Antibody Fv variants against a Bacillota monooxygenase

Target monooxygenase sequence: MNKGTAEGEKQMTVAEAIREYVNETEGLEFYEQEPEKGLGILVKGDNSYMETIMNLTKYFDDHNVDDVNMELEGMYVECQGDDTIVYFPELEAQL

Starting Fv sequence: VH: QVQLVQSGAEVKKPGASVKVSCKASGYTFTDYGIHWVRQAPGQGLEWMGYIHPGTGKAKYNEKFKGKATMTSDTSASTAYMELSSLRSDDTAVYYCARLFTLTSSGFAYWGQGTTVTVSS VL: DIVMTQSPSTLSASVGDRVTITCKASQSVFDLLAWYQQKPGKAPKLLISDASTLQSGVPSRFSGSGSGTEFTLTISSLQPDDFATYFCQQFAGPTITFGQGTKLEIK

Predicted complex (target, then binder):
Amino acid sequence: MNKGTAEGEKQMTVAEAIREYVNETEGLEFYEQEPEKGLGILVKGDNSYMETIMNLTKYFDDHNVDDVNMELEGMYVECQGDDTIVYFPELEAQL
Amino acid sequence: QVQLVQSGAEVKKPGASVKVSCKASGYTFTDYGIHWVRQAPGQGLEWMGYIHPGTGKAKYNEKFKGKATMTSDTSASTAYMELSSLRSDDTAVYYCARLFTLTSSGFAYWGQGTTVTVSS
Amino acid sequence: DIVMTQSPSTLSASVGDRVTITCKASQSVFDLLAWYQQKPGKAPKLLISDASTLQSGVPSRFSGSGSGTEFTLTISSLQPDDFATYFCQQFAGPTITFGQGTKLEIK
Repeated sequence: MNKGTAEGEKQMTVAEAIREYVNETEGLEFYEQEPEKGLGILVKGDNSYMETIMNLTKYFDDHNVDDVNMELEGMYVECQGDDTIVYFPELEAQL
Repeated sequence: QVQLVQSGAEVKKPGASVKVSCKASGYTFTDYGIHWVRQAPGQGLEWMGYIHPGTGKAKYNEKFKGKATMTSDTSASTAYMELSSLRSDDTAVYYCARLFTLTSSGFAYWGQGTTVTVSS
Repeated sequence: DIVMTQSPSTLSASVGDRVTITCKASQSVFDLLAWYQQKPGKAPKLLISDASTLQSGVPSRFSGSGSGTEFTLTISSLQPDDFATYFCQQFAGPTITFGQGTKLEIK
């Protein structure tokens, strides 16, 4: 059992942290058309996917998210025009 | 001090099977997948797939589905790869490997390799 | 699968030479590319991650550059310890793939 941040605040799972980050971040959307590939994030063409991954990693650190490497193993990317889709195959797709 | 230590060399006849082990130490075993990479004599490297001990799920390179079976035993901090219906062209060195981190695109940690020789 | 093609397949060079090895991807792999060094009988050693990030303990004469489909590993002044086979590897697609290797031989 991992320690939470503070008593009275629930520790975020990797999936919850990603979902909150996407909802808070301009230029990111969920990509739901290929749910069998896991959780998908569309990075809109004006946004750097590398910067997105860096910022997401920082977000995990800032929220003391555990199991990051376990949950994100096998992450991969696809081009879609000027946009990029990041897939997290170990996580459930956004419904 | 992440360390991956593999089982010893194997000599097998065609049609047999072999199970290679990869014992991990120096980190939380369930946090990372164990990947398997093969190298036939004088050839390049070929990714075979991984087993994730935390989830118990395996992902395979399509080329090796039905040939390789990847499992783990969390109580022993050990990953396994079983090769079935061995043929002479399965002769290779088999490595286990682990990624450095999410932010690093590379296998930073490798086992010493296990030579599997399939001959009559 | 994303095909990684290295050139040259074999390279002969002398100590002190500057050498360049190229890796081309069949589609964009962004900067999700690693370089490895392998000596006979040994496991590969990670040199460069994310196209250009030098790994801890790797000599600064090694450098990587490129993004998208074309990548370069450079050794600025070849040392005797550098004669080995070099592989690139992409991490962008769902199936990890390696280049076929470049054998660096002493002239």

The site combined a helical stretch of the target around N69, M70 and E73, a strand carrying Y76, V77 and C79, helical Y49 and loop residue E90. The heavy chain covered the N69 to E73 stretch and E90, while the light chain lay along the strand and against Y49.

All structures were computed, and each effect on binding was a judgment from the modelled interface rather than a measurement. Numbering is sequential along each chain, not by an antibody scheme. Each mutant was made from, and compared with, the best design so far, called the incumbent.

1. Binding after light-chain F30->S was predicted to be weaker. In CDR-L1, the phenylalanine had rested against target Y49, V77, C79 and T84, whereas the serine mutant could not be placed with confidence. A small polar side chain probably left this largely hydrophobic patch uncovered.

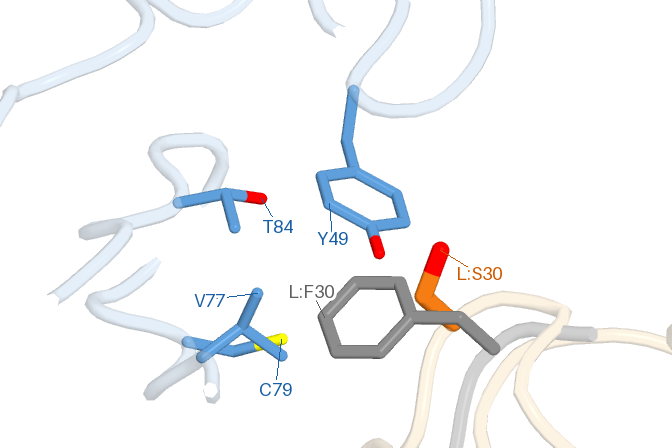
Light-chain F30->S, with the old side chain in gray, the new one in orange, and target Y49, V77, C79 and T84 in blue. Only one of the repeated predictions is pictured each time, with dashes for its possible hydrogen bonds; the text counts only contacts that most of the models share.

2. The heavy-chain L99->N mutant was set against the incumbent, and its computed binding was inferior. This CDR-H3 leucine had only grazed target E73, and the mutant gave no reliable complex. So slight a contact did not explain the loss, though leucine may have helped support the loop.

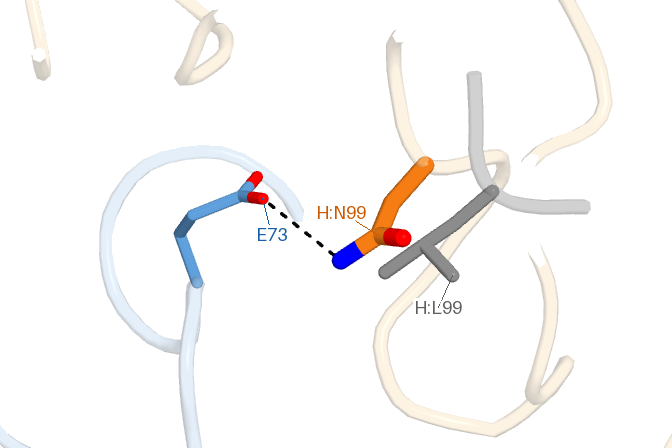
Heavy-chain L99->N beside target E73.

3. With heavy-chain H52->M present, the binder's hold was predicted to loosen. The CDR-H2 histidine had hydrogen-bonded to the backbone of target M70 and packed against M70 and E73. With methionine the binding mode was uncertain, suggesting that a flexible chain was a poor substitute for a flat ring.

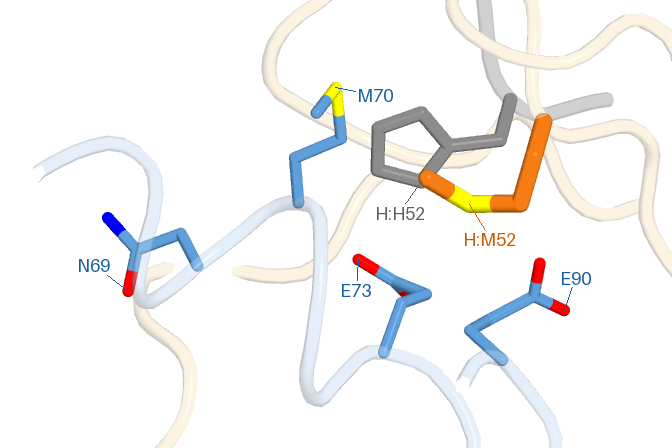
Heavy-chain H52->M with target N69, M70, E73 and E90.

4. The modelled consequence of heavy-chain T30->N was roughly preserved binding. Threonine and asparagine alike just brushed target M70 from CDR-H1, consistent with a peripheral position that accepted either small polar residue. The incumbent kept its threonine.

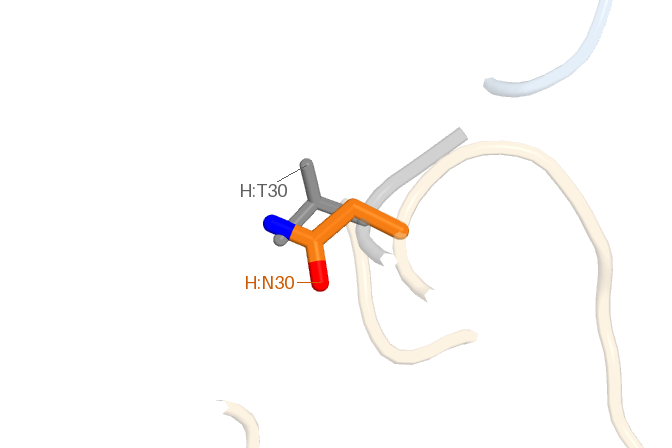
Heavy-chain T30->N, with no target residue near enough to be drawn.

5. Given heavy-chain Y50->R, the binder was expected to bind worse. The CDR-H2 tyrosine had lain against target E73 and hydrogen-bonded to E90. Arginine might seem a natural partner for these glutamates, but no dependable pose emerged, so complementary charge apparently could not replace the fit of the tyrosine.

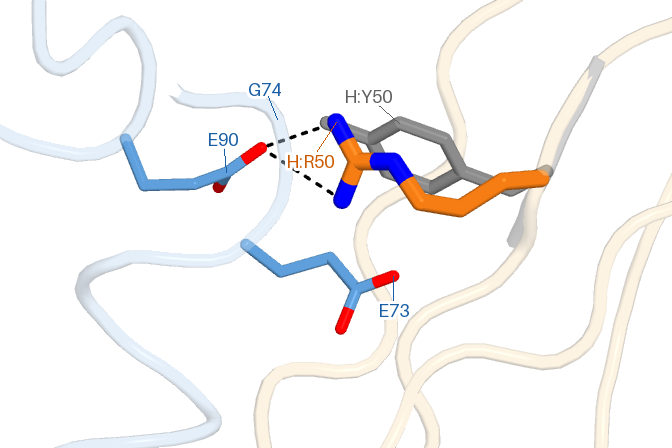
Heavy-chain Y50->R near target E73, G74 and E90.

6. When the binder carried light-chain F30->D, its predicted affinity fell. The ring that had covered target Y49, V77, C79 and T84 became a short carboxylate, and the complex was no longer confidently modelled. Aspartate is costly to strip of water, and this patch likely offered little in return.

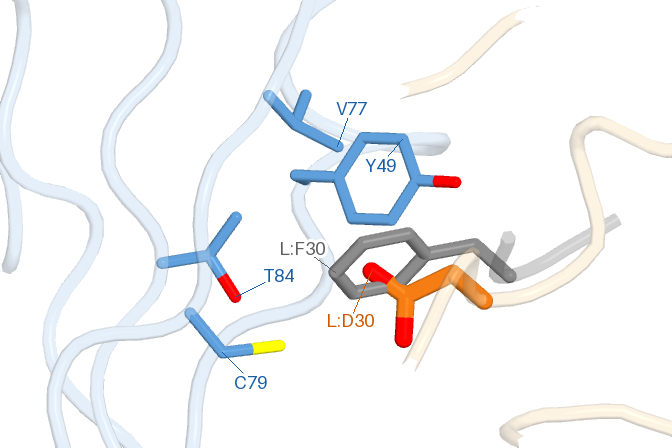
Light-chain F30->D with target Y49, V77, C79 and T84.

7. Computed binding after light-chain F30->K was weaker. The phenylalanine's packing around target V77 and C79 gave way to an uncertain pose, despite lysine's longer chain and the nearby target D82 and D83. Together with serine and aspartate, this pointed to a need for nonpolar bulk.

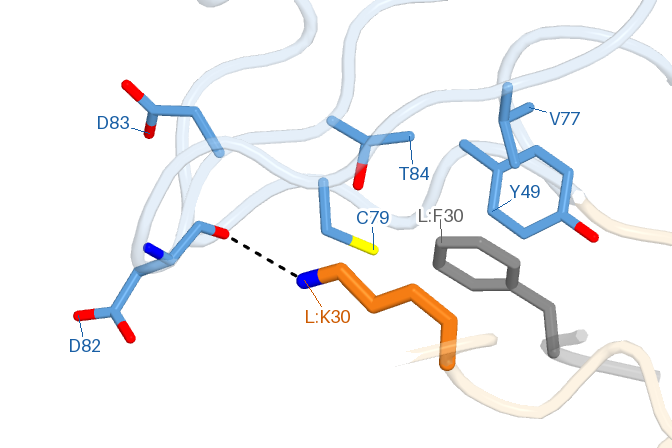
Light-chain F30->K among target Y49, V77, C79, D82, D83 and T84.

8. Compared with the incumbent, the heavy-chain Y32->V mutant was inferior in predicted binding. The CDR-H1 tyrosine had both packed against target N69 and hydrogen-bonded to it, while the mutant had no trustworthy placement. Valine, short and lacking a hydroxyl, probably could supply neither interaction.

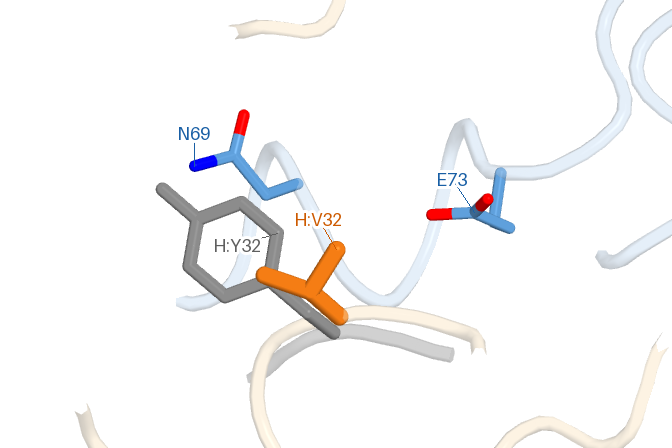
Heavy-chain Y32->V beside target N69 and E73.

9. Once light-chain A92->Y was present, the modelled hold on the target loosened. This CDR-L3 alanine had formed a backbone-to-backbone hydrogen bond with target V77, and the mutant's position could not be settled. Tyrosine has the same backbone groups, so its bulk may have prevented the close approach they needed.

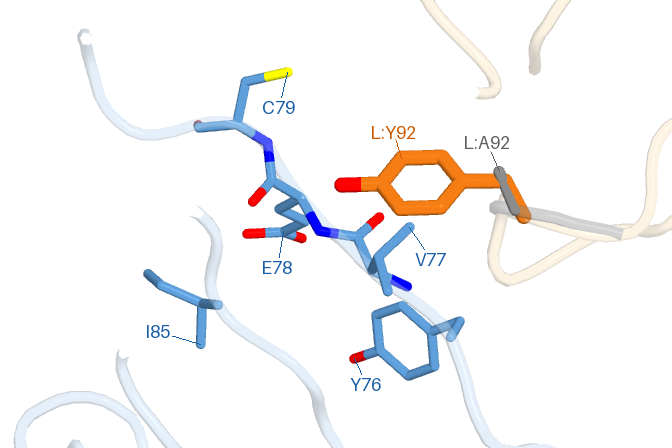
Light-chain A92->Y overlaid on the earlier pose, with target Y76, V77, E78, C79 and I85.

10. The predicted consequence of light-chain G93->F was weakened binding. The CDR-L3 glycine had made only glancing contact with target Y76, and adding a ring produced no convincing complex. There may have been too little room, or the loop may have needed glycine's backbone freedom.

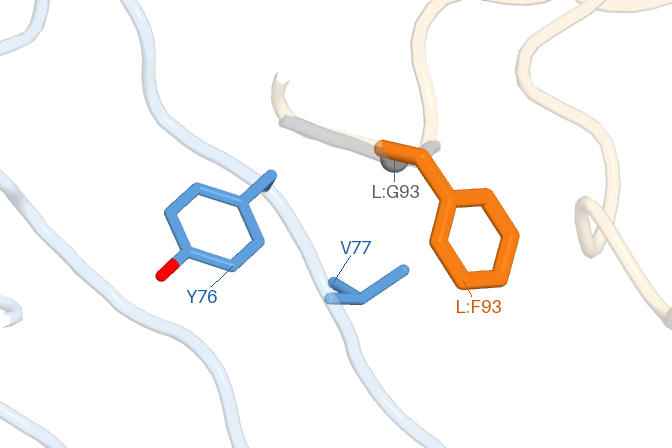
Light-chain G93->F overlaid on the earlier pose, with target Y76 and V77.

11. Given heavy-chain H52->F, the binder was predicted to bind far better. Histidine's hydrogen bond to the target M70 backbone disappeared, and the ring's packing moved from M70 and E73 to N69 and M70. Heavy-chain T55 and K57 also closed onto target M70. Heavy-chain D31 exchanged its backbone bond with target M70 for one with N69 and escaped the like charge of target D67, while heavy-chain Y32 lost its hydrogen bond to N69. Since methionine had fared worse, the benefit plausibly came from a rigid nonpolar ring and the accompanying rearrangement, beyond hydrophobicity alone. This mutant became the incumbent.

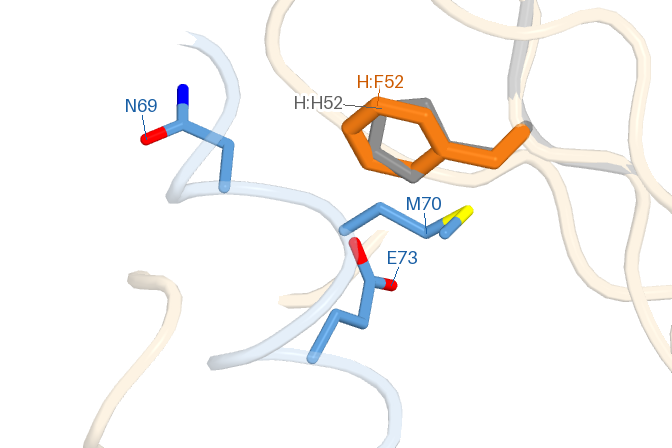
Heavy-chain H52->F with target N69, M70 and E73, the earlier binder overlaid on the mutant's pose.

12. When the binder carried heavy-chain G33->Y, its computed affinity fell sharply. The CDR-H1 glycine had hydrogen-bonded through its backbone to target E73, and the mutant could not be reliably positioned. A large side chain at such close range probably crowded the target helix.

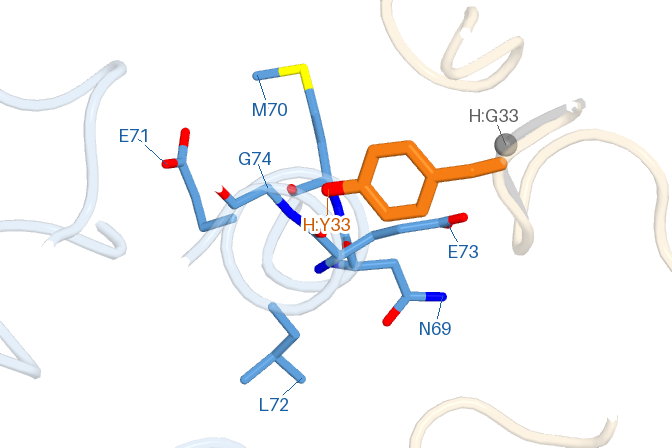
Heavy-chain G33->Y overlaid on the earlier pose, with target N69 through G74.

13. Binding after heavy-chain L102->P was predicted to be far weaker. In the incumbent this CDR-H3 leucine lay against target N69 and E73, whereas proline met N69 and L72. Heavy-chain L99 lost its packing with target E73, as did heavy-chain K57 with M70. New contacts, from heavy-chain Y50 to target E73 and G74 and from heavy-chain F52 to E73, did not compensate. Proline's constrained backbone may have reshaped the loop and shifted the fit.

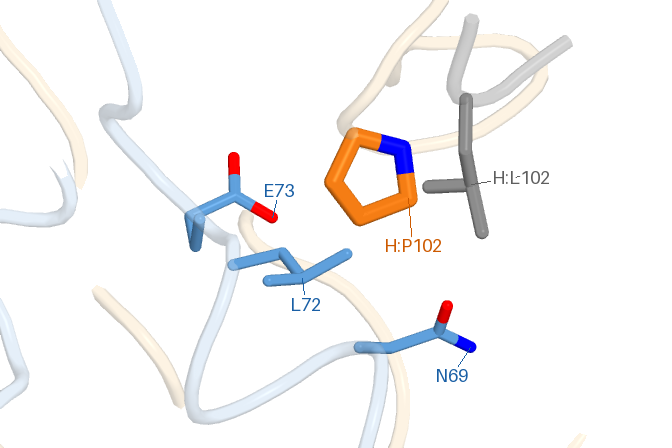
Heavy-chain L102->P against target N69, L72 and E73.

14. The light-chain F30->L mutant was set against the incumbent, and its modelled binding was superior. Phenylalanine had by then been lying on target V77, E78, C79 and T84, while leucine packed against Y49, V77 and C79. Heavy-chain T103 gained contact with target I53, and light-chain S28 with target C79. Leucine retained the nonpolar character that serine, aspartate and lysine had given up, and its branched shape may have seated better than the ring. It was carried forward alongside heavy-chain F52.

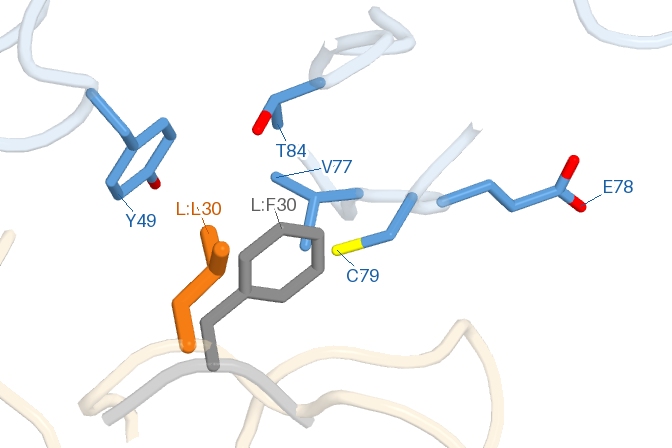
Light-chain F30->L with target Y49, V77, E78, C79 and T84.

15. With heavy-chain D31->Y present, the predicted hold stayed about the same. Both residues made a backbone hydrogen bond from CDR-H1 to target N69, which probably explained why such different side chains were tolerated. The substitution was not retained.

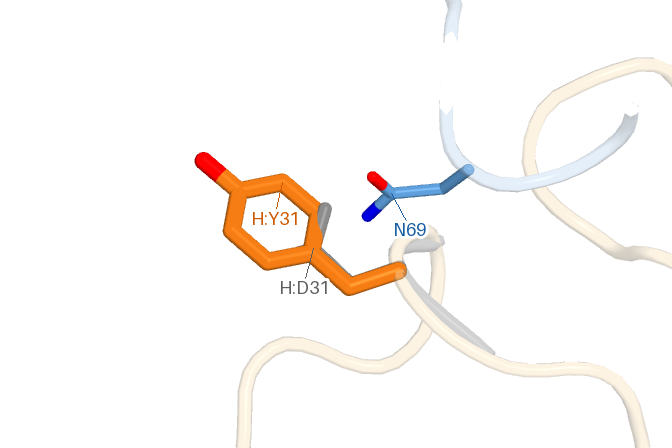
Heavy-chain D31->Y beside target N69.

16. The computed consequence of light-chain I96->K was strengthened binding. The CDR-L3 isoleucine had made no consistent contact, and lysine only skimmed target M75 and Y76. Elsewhere, heavy-chain K59 gained a salt bridge to target E90. The benefit may therefore have been indirect, as the new lysine's own contacts did not account for it. This mutant became the incumbent.

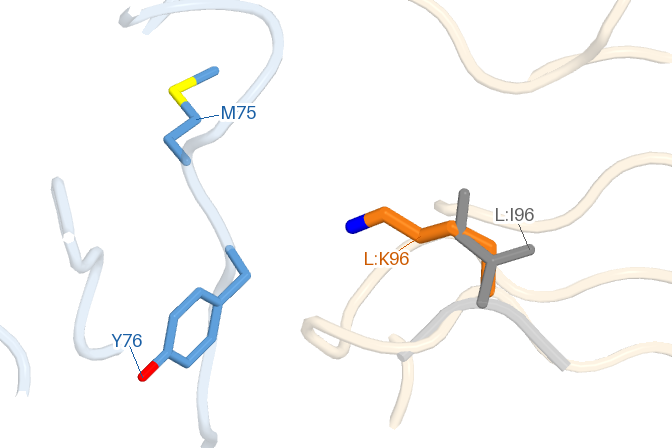
Light-chain I96->K near target M75 and Y76.

The best design combined heavy-chain H52->F with light-chain F30->L and I96->K, and was predicted to bind far better than the start, through a confidently modelled interface.

Final Fv sequence: VH: QVQLVQSGAEVKKPGASVKVSCKASGYTFTDYGIHWVRQAPGQGLEWMGYIFPGTGKAKYNEKFKGKATMTSDTSASTAYMELSSLRSDDTAVYYCARLFTLTSSGFAYWGQGTTVTVSS VL: DIVMTQSPSTLSASVGDRVTITCKASQSVLDLLAWYQQKPGKAPKLLISDASTLQSGVPSRFSGSGSGTEFTLTISSLQPDDFATYFCQQFAGPTKTFGQGTKLEIK

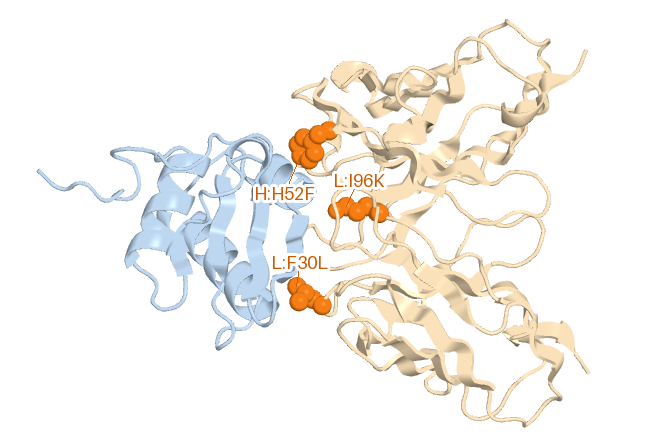
The whole final complex, with the target in pale blue, the binder in pale orange and the side chains that differ from the start as orange spheres.

On the heavy chain, the predictions favored a nonpolar aromatic ring at 52 against target N69 and M70, and leucines at 99 and 102 beside target E73. Hydrogen bonds to that glutamate came from heavy-chain H35 and the G33 backbone, while heavy-chain K57 and K59 paired with target E90. On the light chain, they favored leucine at 30 against target Y49 and C79, small residues at 92 and 93 along target Y76 and V77, and lysine at 96. Heavy-chain 30 and 31 each tolerated the one substitution tried.

The predictions argued against polar or charged residues at light-chain 30, and against large rings at heavy-chain 33 or light-chain 92 and 93. They also disfavored methionine at heavy-chain 52, asparagine at 99 and proline at 102 and, at least in the starting design, valine for heavy-chain Y32 or arginine for Y50.